# An antibody Fv at the loops and helices of BolA

A surface that mixes acidic loops with nonpolar patches of helix poses a double problem. Carboxylates and backbone groups need polar partners to replace the water they give up, while nearby hydrocarbon needs a close-fitting cover. The cell division protein BolA from Alteromonadaceae presents such a surface.

Target: MNLDEIKSLLAEAIEHEELTVEHEDNYYLAITIVSPLFEGLRSVKRQQMVYQPLNAMIADGTIHAVKIKAFTAEEWRMHKKLNF

Starting Fv: VH: QVQLQQSDAELVKPGASVKISCKASGYTFTNWLLHWAKQKPEQGLEWIGYIFPLNGNTKYNEKFKGKATLTADKSSSTAYMQLNSLTSEDSAVYFCKRGRTKHWGQGTTLTVSS VL: DIQMTQSPASLSVSVGETVTITCRASENIDNDLAWYQQKQGKSPQLLVYAASKLADGVPSRFSGSGSGTQYSLKINSLQSEDFGSYYCQHYLGYPWTFGGGTRLEIK

Here is the predicted structure of the unmutated complex.
Amino acid sequence: MNLDEIKSLLAEAIEHEELTVEHEDNYYLAITIVSPLFEGLRSVKRQQMVYQPLNAMIADGTIHAVKIKAFTAEEWRMHKKLNF
Amino acid sequence: QVQLQQSDAELVKPGASVKISCKASGYTFTNWLLHWAKQKPEQGLEWIGYIFPLNGNTKYNEKFKGKATLTADKSSSTAYMQLNSLTSEDSAVYFCKRGRTKHWGQGTTLTVSS
Amino acid sequence: DIQMTQSPASLSVSVGETVTITCRASENIDNDLAWYQQKQGKSPQLLVYAASKLADGVPSRFSGSGSGTQYSLKINSLQSEDFGSYYCQHYLGYPWTFGGGTRLEIK
């Protein structure tokens, strides 16, 4: 699984202020994305927006499992404070 | 490739309204905020506001509330900016811009003349 | 609103010289700053973002620096194609605001 290719795909597909793509454990893809688009959107809609560019890689098995943390800028500032 | 194609230059009279278009191609229109900016000769750039094409949400620079109205048509991937009650102070080049990225429209010149 | 003060307003310089343009923000903008080049009759072109990161395809003679409220764009070994106007812009929230611009003229 090529993390740089996945990050580039997402970076071109959806507006973001921060984007991190990592392996979590041995087989999960962990995505953290901060975007102004998420203001006023419920988590399921945010998840759908981030999943959509990856659909082909999920369908062909390149990506097996994905964990998405999707924040607005304000939510991200609060998340960082609580996790220091 | 990402492209933002704006409507042609406009020459209008004071008191009229104008609607400038910005047609997007080469990307998912609903996945990016679309911003508008004003540039008068020798006065630099001013941010007008943005629209989120997915749901129509907008944010305006306070200076342009009541002057500018932003809309978007998802089916045609086209954003619009309407400027009302035009005066000579509205004569400028207007740009659309995709989010915080490098992509700008080519600009639309508005001339308000009696 | 965050105000951006850009200087100088204009410069007349020769090819090969080094130029520095400055922007001062009225409050800390946490390196959320971009520099644009604009040729007459064209849209702005991104040179630098995040205060110091070059946009793709921008020549290495351009560099950005600074932090907090003080930022600079440096052009080493000025080329004839660098003629035009330059603008800084902050994007630490809304409204976005731009510096007043610097007109760079080649002698």
């Amino acid at each position: 699984m090529n993390l740089d290719e996945i990050k580039s795909l997402l970076a071109e597909a959806i507006e973001h202020e921060e984007l991190t793509v990592e392996h979590e454990d041995n087989y999960y893809l962990a995505i953290t994305i901060v975007s102004p688009l998420f203001e006023g959107l419920r988590s399921v809609k945010r998840q759908q927006m981030v999943y959509q560019p990856l659909n082909a890689m999920i369908a062909d098995g390149t990506i097996h499992a994905v964990k998405i943390k999707a924040f607005t800028a304000e939510e991200w500032r609060m998340h960082k404070k609580l996790n220091f | 490739q990402v492209q933002l194609q704006q409507s042609d230059a406009e020459l209008v009279k004071p008191g009229a309204s104008v609607k400038i278009s910005c047609k997007a191609s080469g990307y998912t229109f609903t996945n990016w905020l679309l911003h508008w900016a004003k540039q008068k000769p020798e006065q630099g750039l001013e941010w007008i506001g943005y629209i989120f094409p997915l749901n129509g949400n907008t944010k305006y620079n306070e200076k342009f509330k009541g002057k500018a109205t932003l809309t978007a048509d998802k089916s045609s991937s086209t954003a619009y900016m309407q400027l009302n009650s035009l005066t000579s102070e509205d004569s400028a080049v207007y740009f659309c811009k995709r989010g915080r990225t490098k992509h700008w429209g080519q600009g639309t010149t508005l001339t308000v003349s009696s | 609103d965050i105000q951006m003060t850009q200087s100088p307003a204009s410069l007349s310089v020769s090819v090969g010289e080094t130029v520095t343009i400055t922007c001062r923000a009225s409050e800390n903008i946490d390196n959320d700053l971009a520099w644009y080049q604009q040729k007459q009759g064209k849209s702005p072109q991104l040179l630098v973002y995040a205060a110091s990161k070059l946009a793709d395809g921008v020549p290495s003679r351009f560099s950005g620096s600074g932090s907090g409220t003080q930022y600079s764009l440096k052009i080493n070994s000025l080329q004839s194609e660098d003629f035009g106007s330059y603008y800084c812009q902050h994007y630490l929230g809304y409204p976005w605001t731009f510096g007043g611009g610097t007109r760079l003229e080649i002698k």

Every structure here is computed, and each effect on binding reflects a prediction model's judgment of the interface rather than a measurement. Numbering is sequential along each chain. Binder residues are marked VH or VL, and unmarked residues belong to the target.

In the starting model, VH N31, VH W32 and VH L33 lie along A13 to E15. VH F52 covers L37, VH L54 rests against K45 and M49, and VH R100 forms a salt bridge with E17.

## The third loops of VH and VL

What the VH G99R variant is predicted to do to binding, relative to the starting design, is reduce it sharply. The glycine only grazes E15. Arginine might seem a natural partner for that acid, but the model finds no reliable pose, so contacts cannot explain the loss.

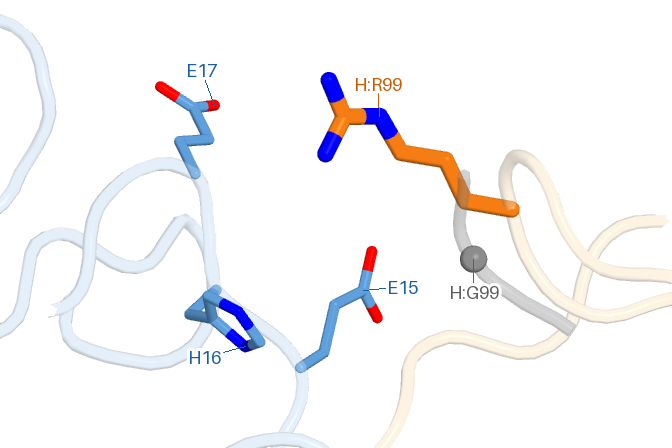
VH G99R near E15, H16 and E17, with the old side chain in gray, the new one in orange and target residues in blue. Throughout, dashed lines are the polar contacts of just the one model drawn; the text counts only contacts that most of the models share.

VL G93D, when placed in the running best, leaves predicted binding about where it was. Neither residue makes steady contact with the target. VH W32 picks up a contact with E12, but the starting design remains the running best.

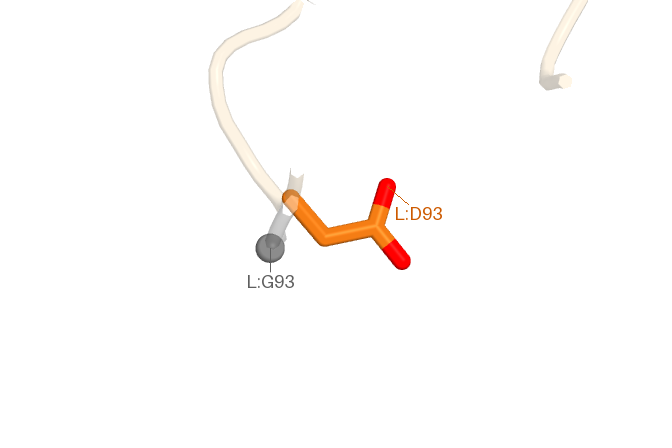
VL G93D, with no target residue near enough to be drawn.

## CDR-H2 and the surface around L37

In terms of predicted binding, VH L54V/N55V is a long step backward from the running best. The leucine lies against K45 and M49, and the asparagine brushes L41. Two short, branched valines may fit this surface poorly, but no dependable pose emerges to show it.

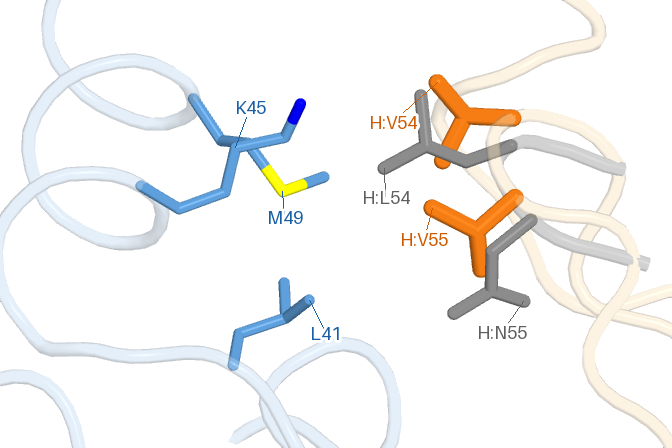
VH L54V/N55V beside L41, K45 and M49.

Provided VH F52L/R100N is present, the binder's modelled hold on the target loosens greatly. The changes remove both the ring covering L37 and the charge paired with E17. The pose is again uncertain, and their effects cannot be separated.

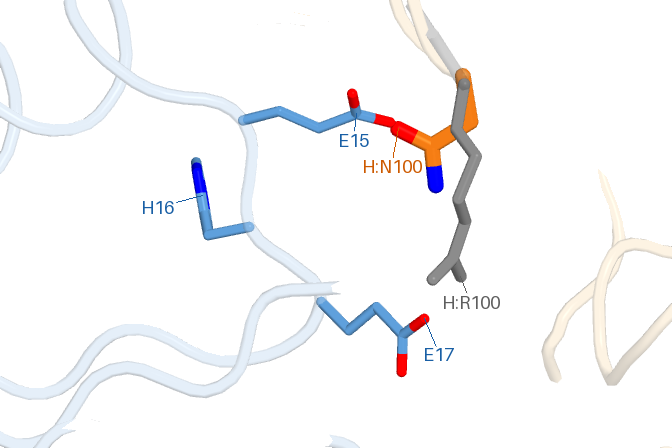
VH R100N near E15, H16 and E17.

What VH F52V does to computed binding is improve it, and this variant becomes the running best. Valine scarcely reaches L37, which phenylalanine covers. Elsewhere, VH W32 gains contact with E12 and VH R98 forms a salt bridge to it, while VH L54 leaves K45 and VH R100 loses its bridge to E17. The smaller side chain may let the binder settle toward E12.

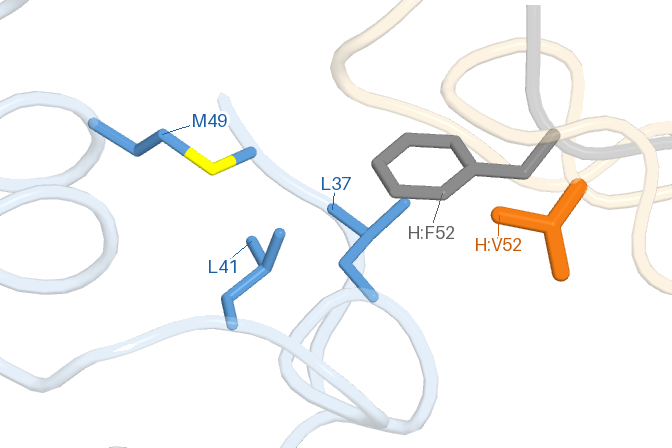
VH F52V beside L37, L41 and M49.

VH L54R/N55V/R100Y, placed in the running best, shifts predicted binding very unfavorably. VH R54 trades M49 for L41 and a hydrogen bond to the L37 backbone, and VH V55 rests on E39. VH Y100 bonds to H16 and the A11 backbone. However, the pose moves and VH N31 loses its bonds to the A13 and E15 backbones, which the new contacts apparently cannot repay.

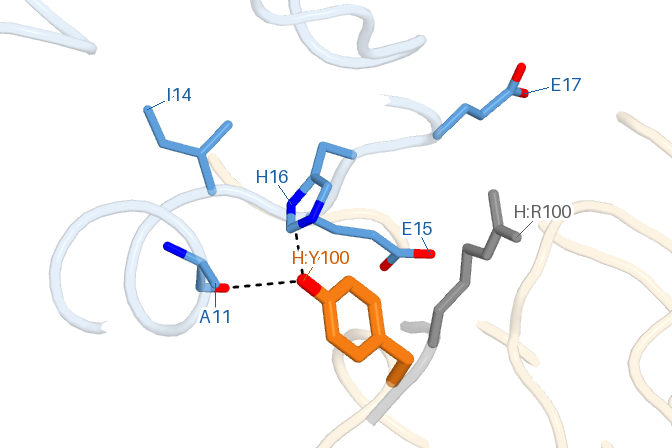
VH R100Y among A11, I14, E15, H16 and E17.

## CDR-H1 and the patch at I14 and M49

For modelled binding, VH N31G with VL Y94R is a large step backward. Glycine keeps the main-chain bond to E15 but gives up asparagine's packing on I14 and its bond to the A13 backbone. VL R94 loses tyrosine's faint contact with E17, and the bridge from VH R98 to E12 disappears. Uncovering I14 is a plausible cost, though it is not isolated here.

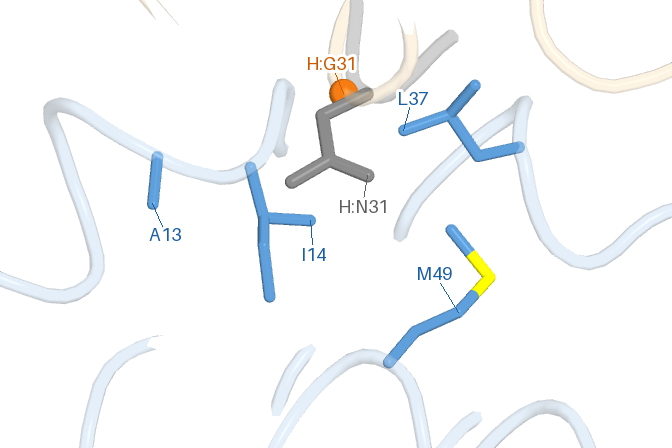
VH N31G near A13, I14, L37 and M49.

With VH N31V/L54V present, the binder's hold is expected to loosen. VH V31 packs against I14 and M49 but has no side-chain group to bond with A13, while VH V54 still reaches M49. New bonds from VH N55 and VH N57 to the E39 backbone do not rescue the variant.

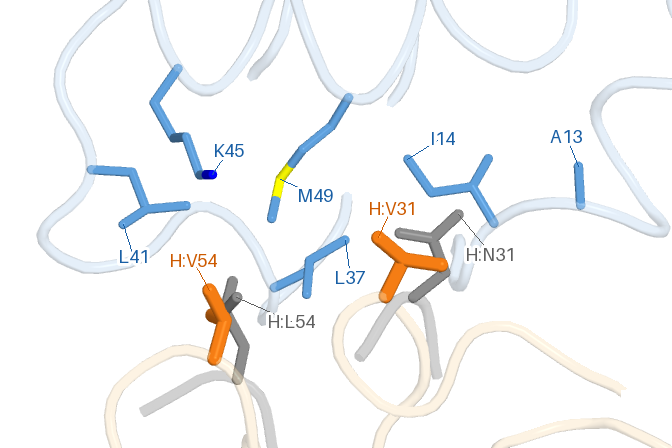
VH N31V/L54V near A13, I14, L37 and M49.

What VH N31F/G99R with VL D32K does to predicted binding is improve it, and all three changes are carried forward. The phenylalanine gives up the bond to A13 but spans I14, M49 and Q52, a broad surface suited to a flat ring. VH R99 forms a salt bridge with E15 and bonds to the H16 backbone. VH R100 moves from E15 and E17 to A11, and VL K32 makes no steady contact.

No single change can take the credit. Since VH G99R alone fares badly in the starting design, its value seems to depend on the residues around it.

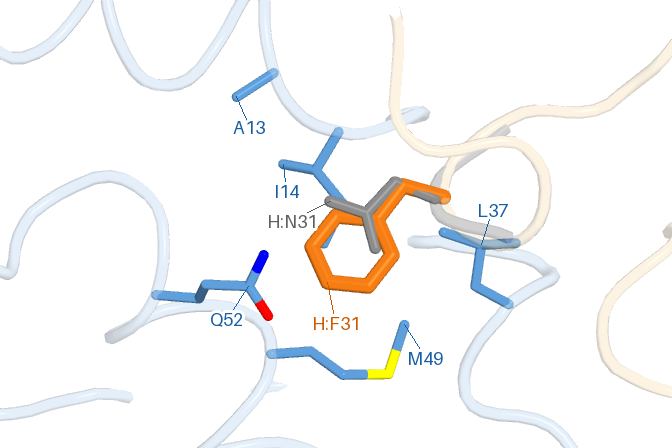
VH N31F against A13, I14, L37, M49 and Q52.

## CDR-H3 and the stretch from A11 to H16

VH K102R, when placed in the running best, unfavorably shifts computed binding. The lysine has no steady contact and the arginine only skims E12, while VH R100 loses its packing and hydrogen bond at A11. Even a change that preserves charge can apparently unsettle a neighbor.

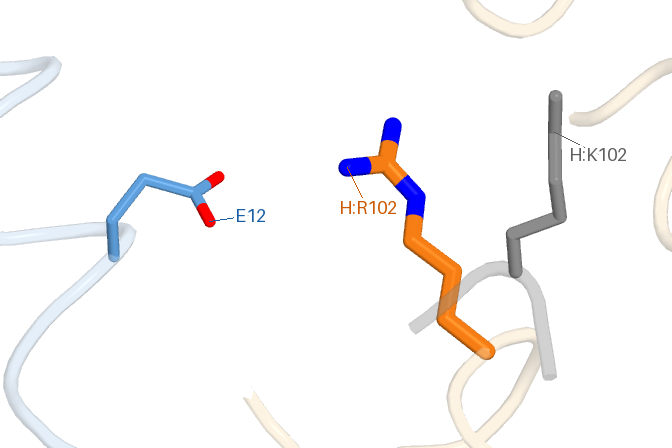
VH K102R near E12, with the old binder laid onto the new pose.

In predicted binding, VH F31Y/R100Q is a step backward from the running best. Tyrosine keeps I14 and M49 but loses Q52. Glutamine lets go of A11 and merely brushes H16, and VH R99 loses its salt bridge with E15. Either change could be responsible.

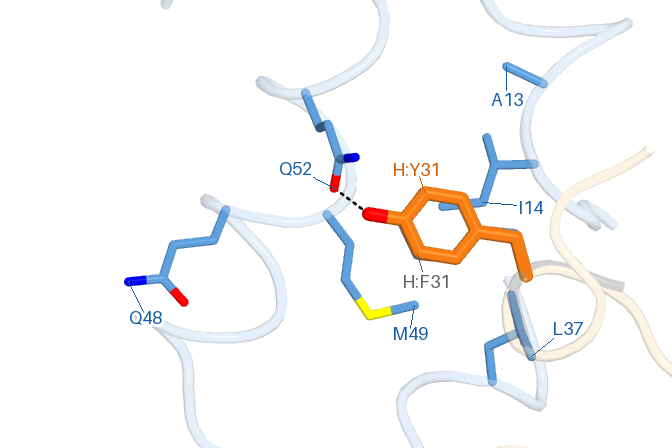
VH F31Y near I14, M49 and Q52.

Provided VH R100T is present, the modelled hold loosens greatly. Threonine makes no steady contact, probably because it is too short to reach the A11 backbone as arginine does. The bridge from VH R99 to E15 also breaks, suggesting that one arginine helps position the other.

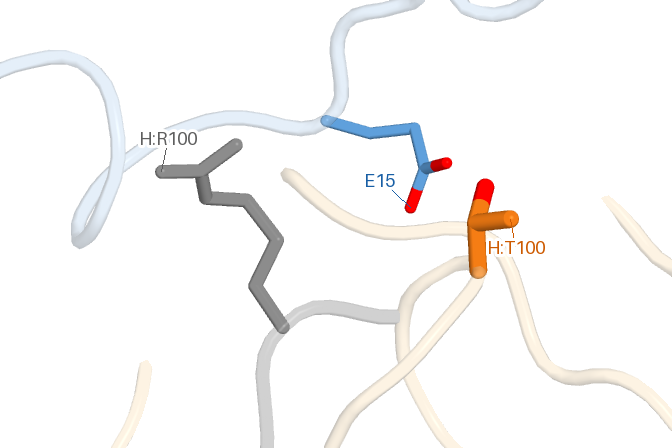
VH R100T near E15, with the old binder laid onto the new pose.

What VH F31G/N55K is expected to do to binding is reduce it severely. Glycine retains the main-chain bond to E15 but abandons I14, M49 and Q52, and VH W32 loses its grip on A13. The lysine reaches L41 and the G40 backbone, more contact than asparagine makes, yet this seems a poor exchange for the ring.

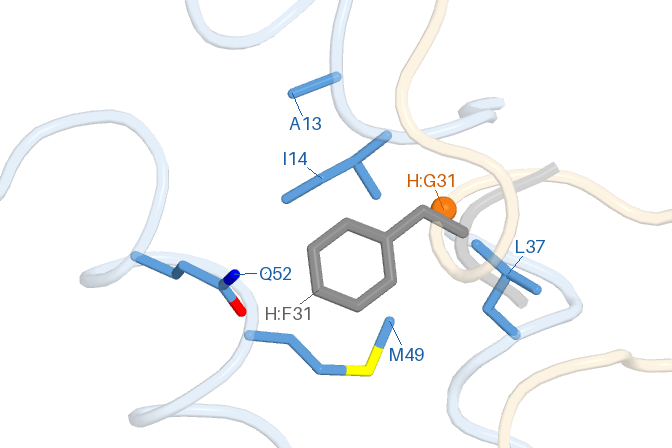
VH F31G near A13, I14, M49 and Q52.

VH R99M/R100I, placed in the running best, moves predicted binding far in the unfavorable direction. Methionine lies against E15 and H16 but can supply neither arginine's salt bridge nor its hydrogen bond. Isoleucine loses A11 and finds no other partner. Nonpolar bulk appears a poor substitute for charged donors here.

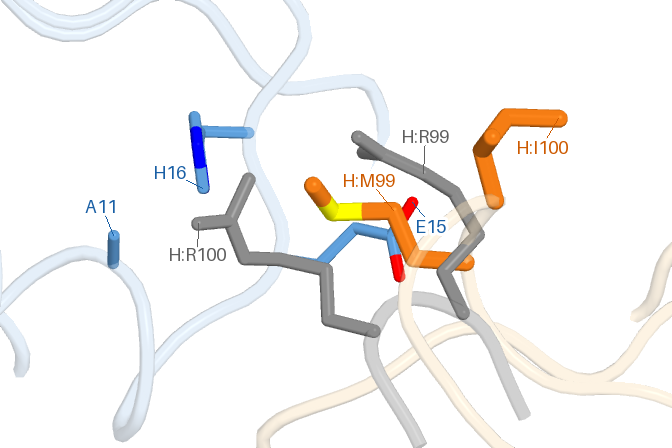
VH R99M/R100I near A11, E15 and H16.

In terms of computed binding, VH R100A is a step backward, though a smaller one than threonine. Alanine also loses A11, and VH R99 leaves E15 and H16 for a salt bridge with E12. That substitute pairing may soften the loss.

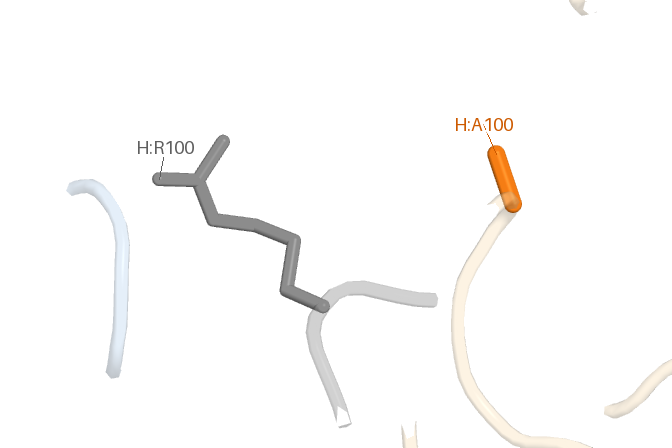
VH R100A, with the old binder laid onto the new pose and no target residue near enough to be drawn.

## E15 and the surrounding VH loops

With VH L33R/T58A present, the binder's hold is predicted to tighten, and this variant becomes the running best. Arginine keeps leucine's backbone bond to E15 and its packing on E15 and P36, then adds a salt bridge, so two arginines now share that carboxylate. VH T28 gains a bond to Q52 and VH F31 reaches A13, although VH R99 loses its bond to H16. Position 58 of VH has no steady contact before or after, making the arginine the likelier contributor, though it is not tested alone.

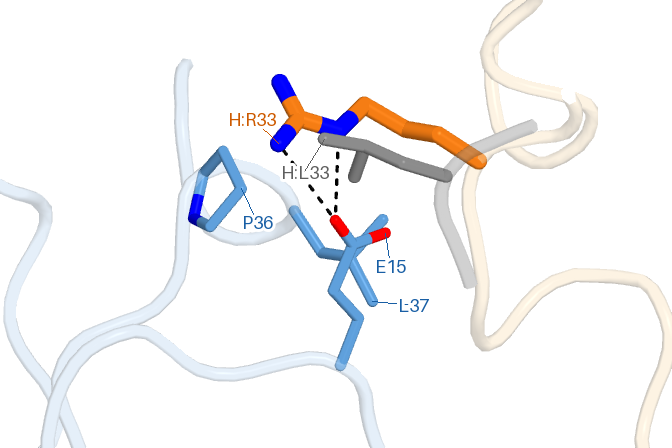
VH L33R beside E15, P36 and L37.

What VH L54M/R99N does to modelled binding is reduce it greatly. Methionine extends leucine's contact with M49 to L41 and K45, while asparagine replaces the salt bridge to E15 with a neutral hydrogen bond. The lost charge is a plausible cause, but the methionine cannot be ruled out.

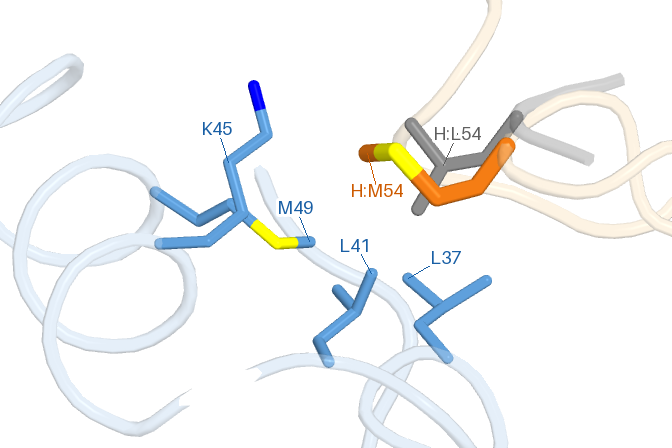
VH L54M against L37, L41, K45 and M49.

VH F31G/N55K/R100I, when placed in the running best, shifts expected binding very unfavorably. Glycine sheds the ring's packing from A13 to Q52, and isoleucine releases A11 and H16. VH T28 also loses Q52, and VH W32 loses A13. A lysine bond to the E39 backbone and new polar contacts at E12 do not compensate.

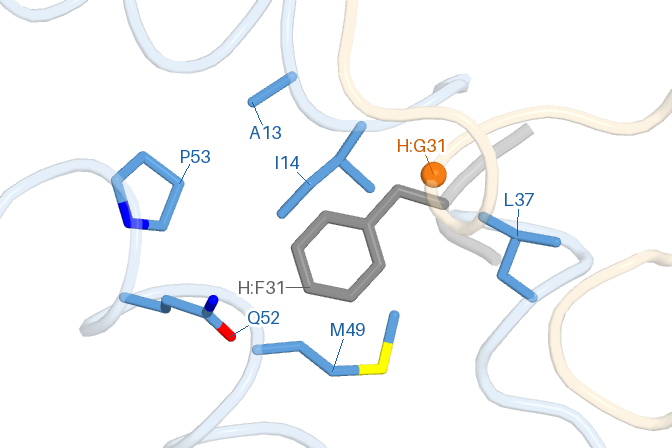
VH F31G near A13, I14, M49, Q52 and P53.

## What the site asks of a binder

The best design overall carries VH N31F/L33R/F52V/T58A/G99R and VL D32K. It has a confidently modelled interface and is predicted to bind far better than the start.

Final Fv: VH: QVQLQQSDAELVKPGASVKISCKASGYTFTFWRLHWAKQKPEQGLEWIGYIVPLNGNAKYNEKFKGKATLTADKSSSTAYMQLNSLTSEDSAVYFCKRRRTKHWGQGTTLTVSS VL: DIQMTQSPASLSVSVGETVTITCRASENIDNKLAWYQQKQGKSPQLLVYAASKLADGVPSRFSGSGSGTQYSLKINSLQSEDFGSYYCQHYLGYPWTFGGGTRLEIK

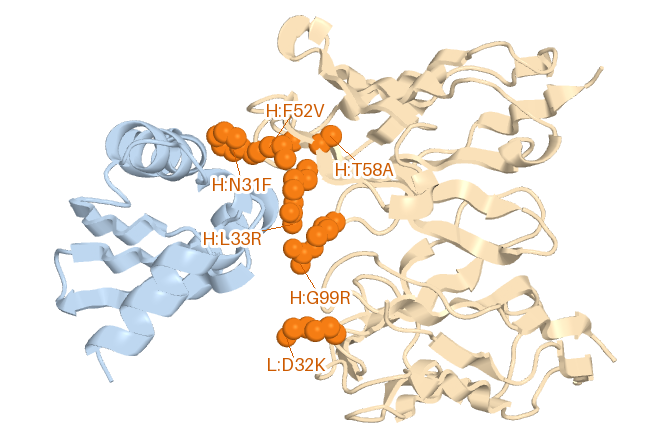
The whole final complex, with the target in pale blue, the binder in pale orange and side chains that differ from the start as orange spheres.

The predictions favor an interface carried by CDR-H1 and CDR-H3 of VH. On the nonpolar side, they favor phenylalanine at VH 31 over I14, M49 and Q52, with VH W32 along E12 to E15 and VH T28 bonded to Q52. Leucine at VH 54 covers M49, and valine is preferred to phenylalanine at VH 52.

On the polar side, they favor long, positively charged donors. Arginines at VH 33 and VH 99 pair with E15, which also takes main-chain bonds from CDR-H1, and arginine at VH 100 reaches the A11 backbone. These preferences depend on context, as VH G99R shows.

The predictions argue against glycine at VH 31, against neutral replacements for the arginines at VH 99 and VH 100, and against trading central contacts for extra ones around E39 and L41.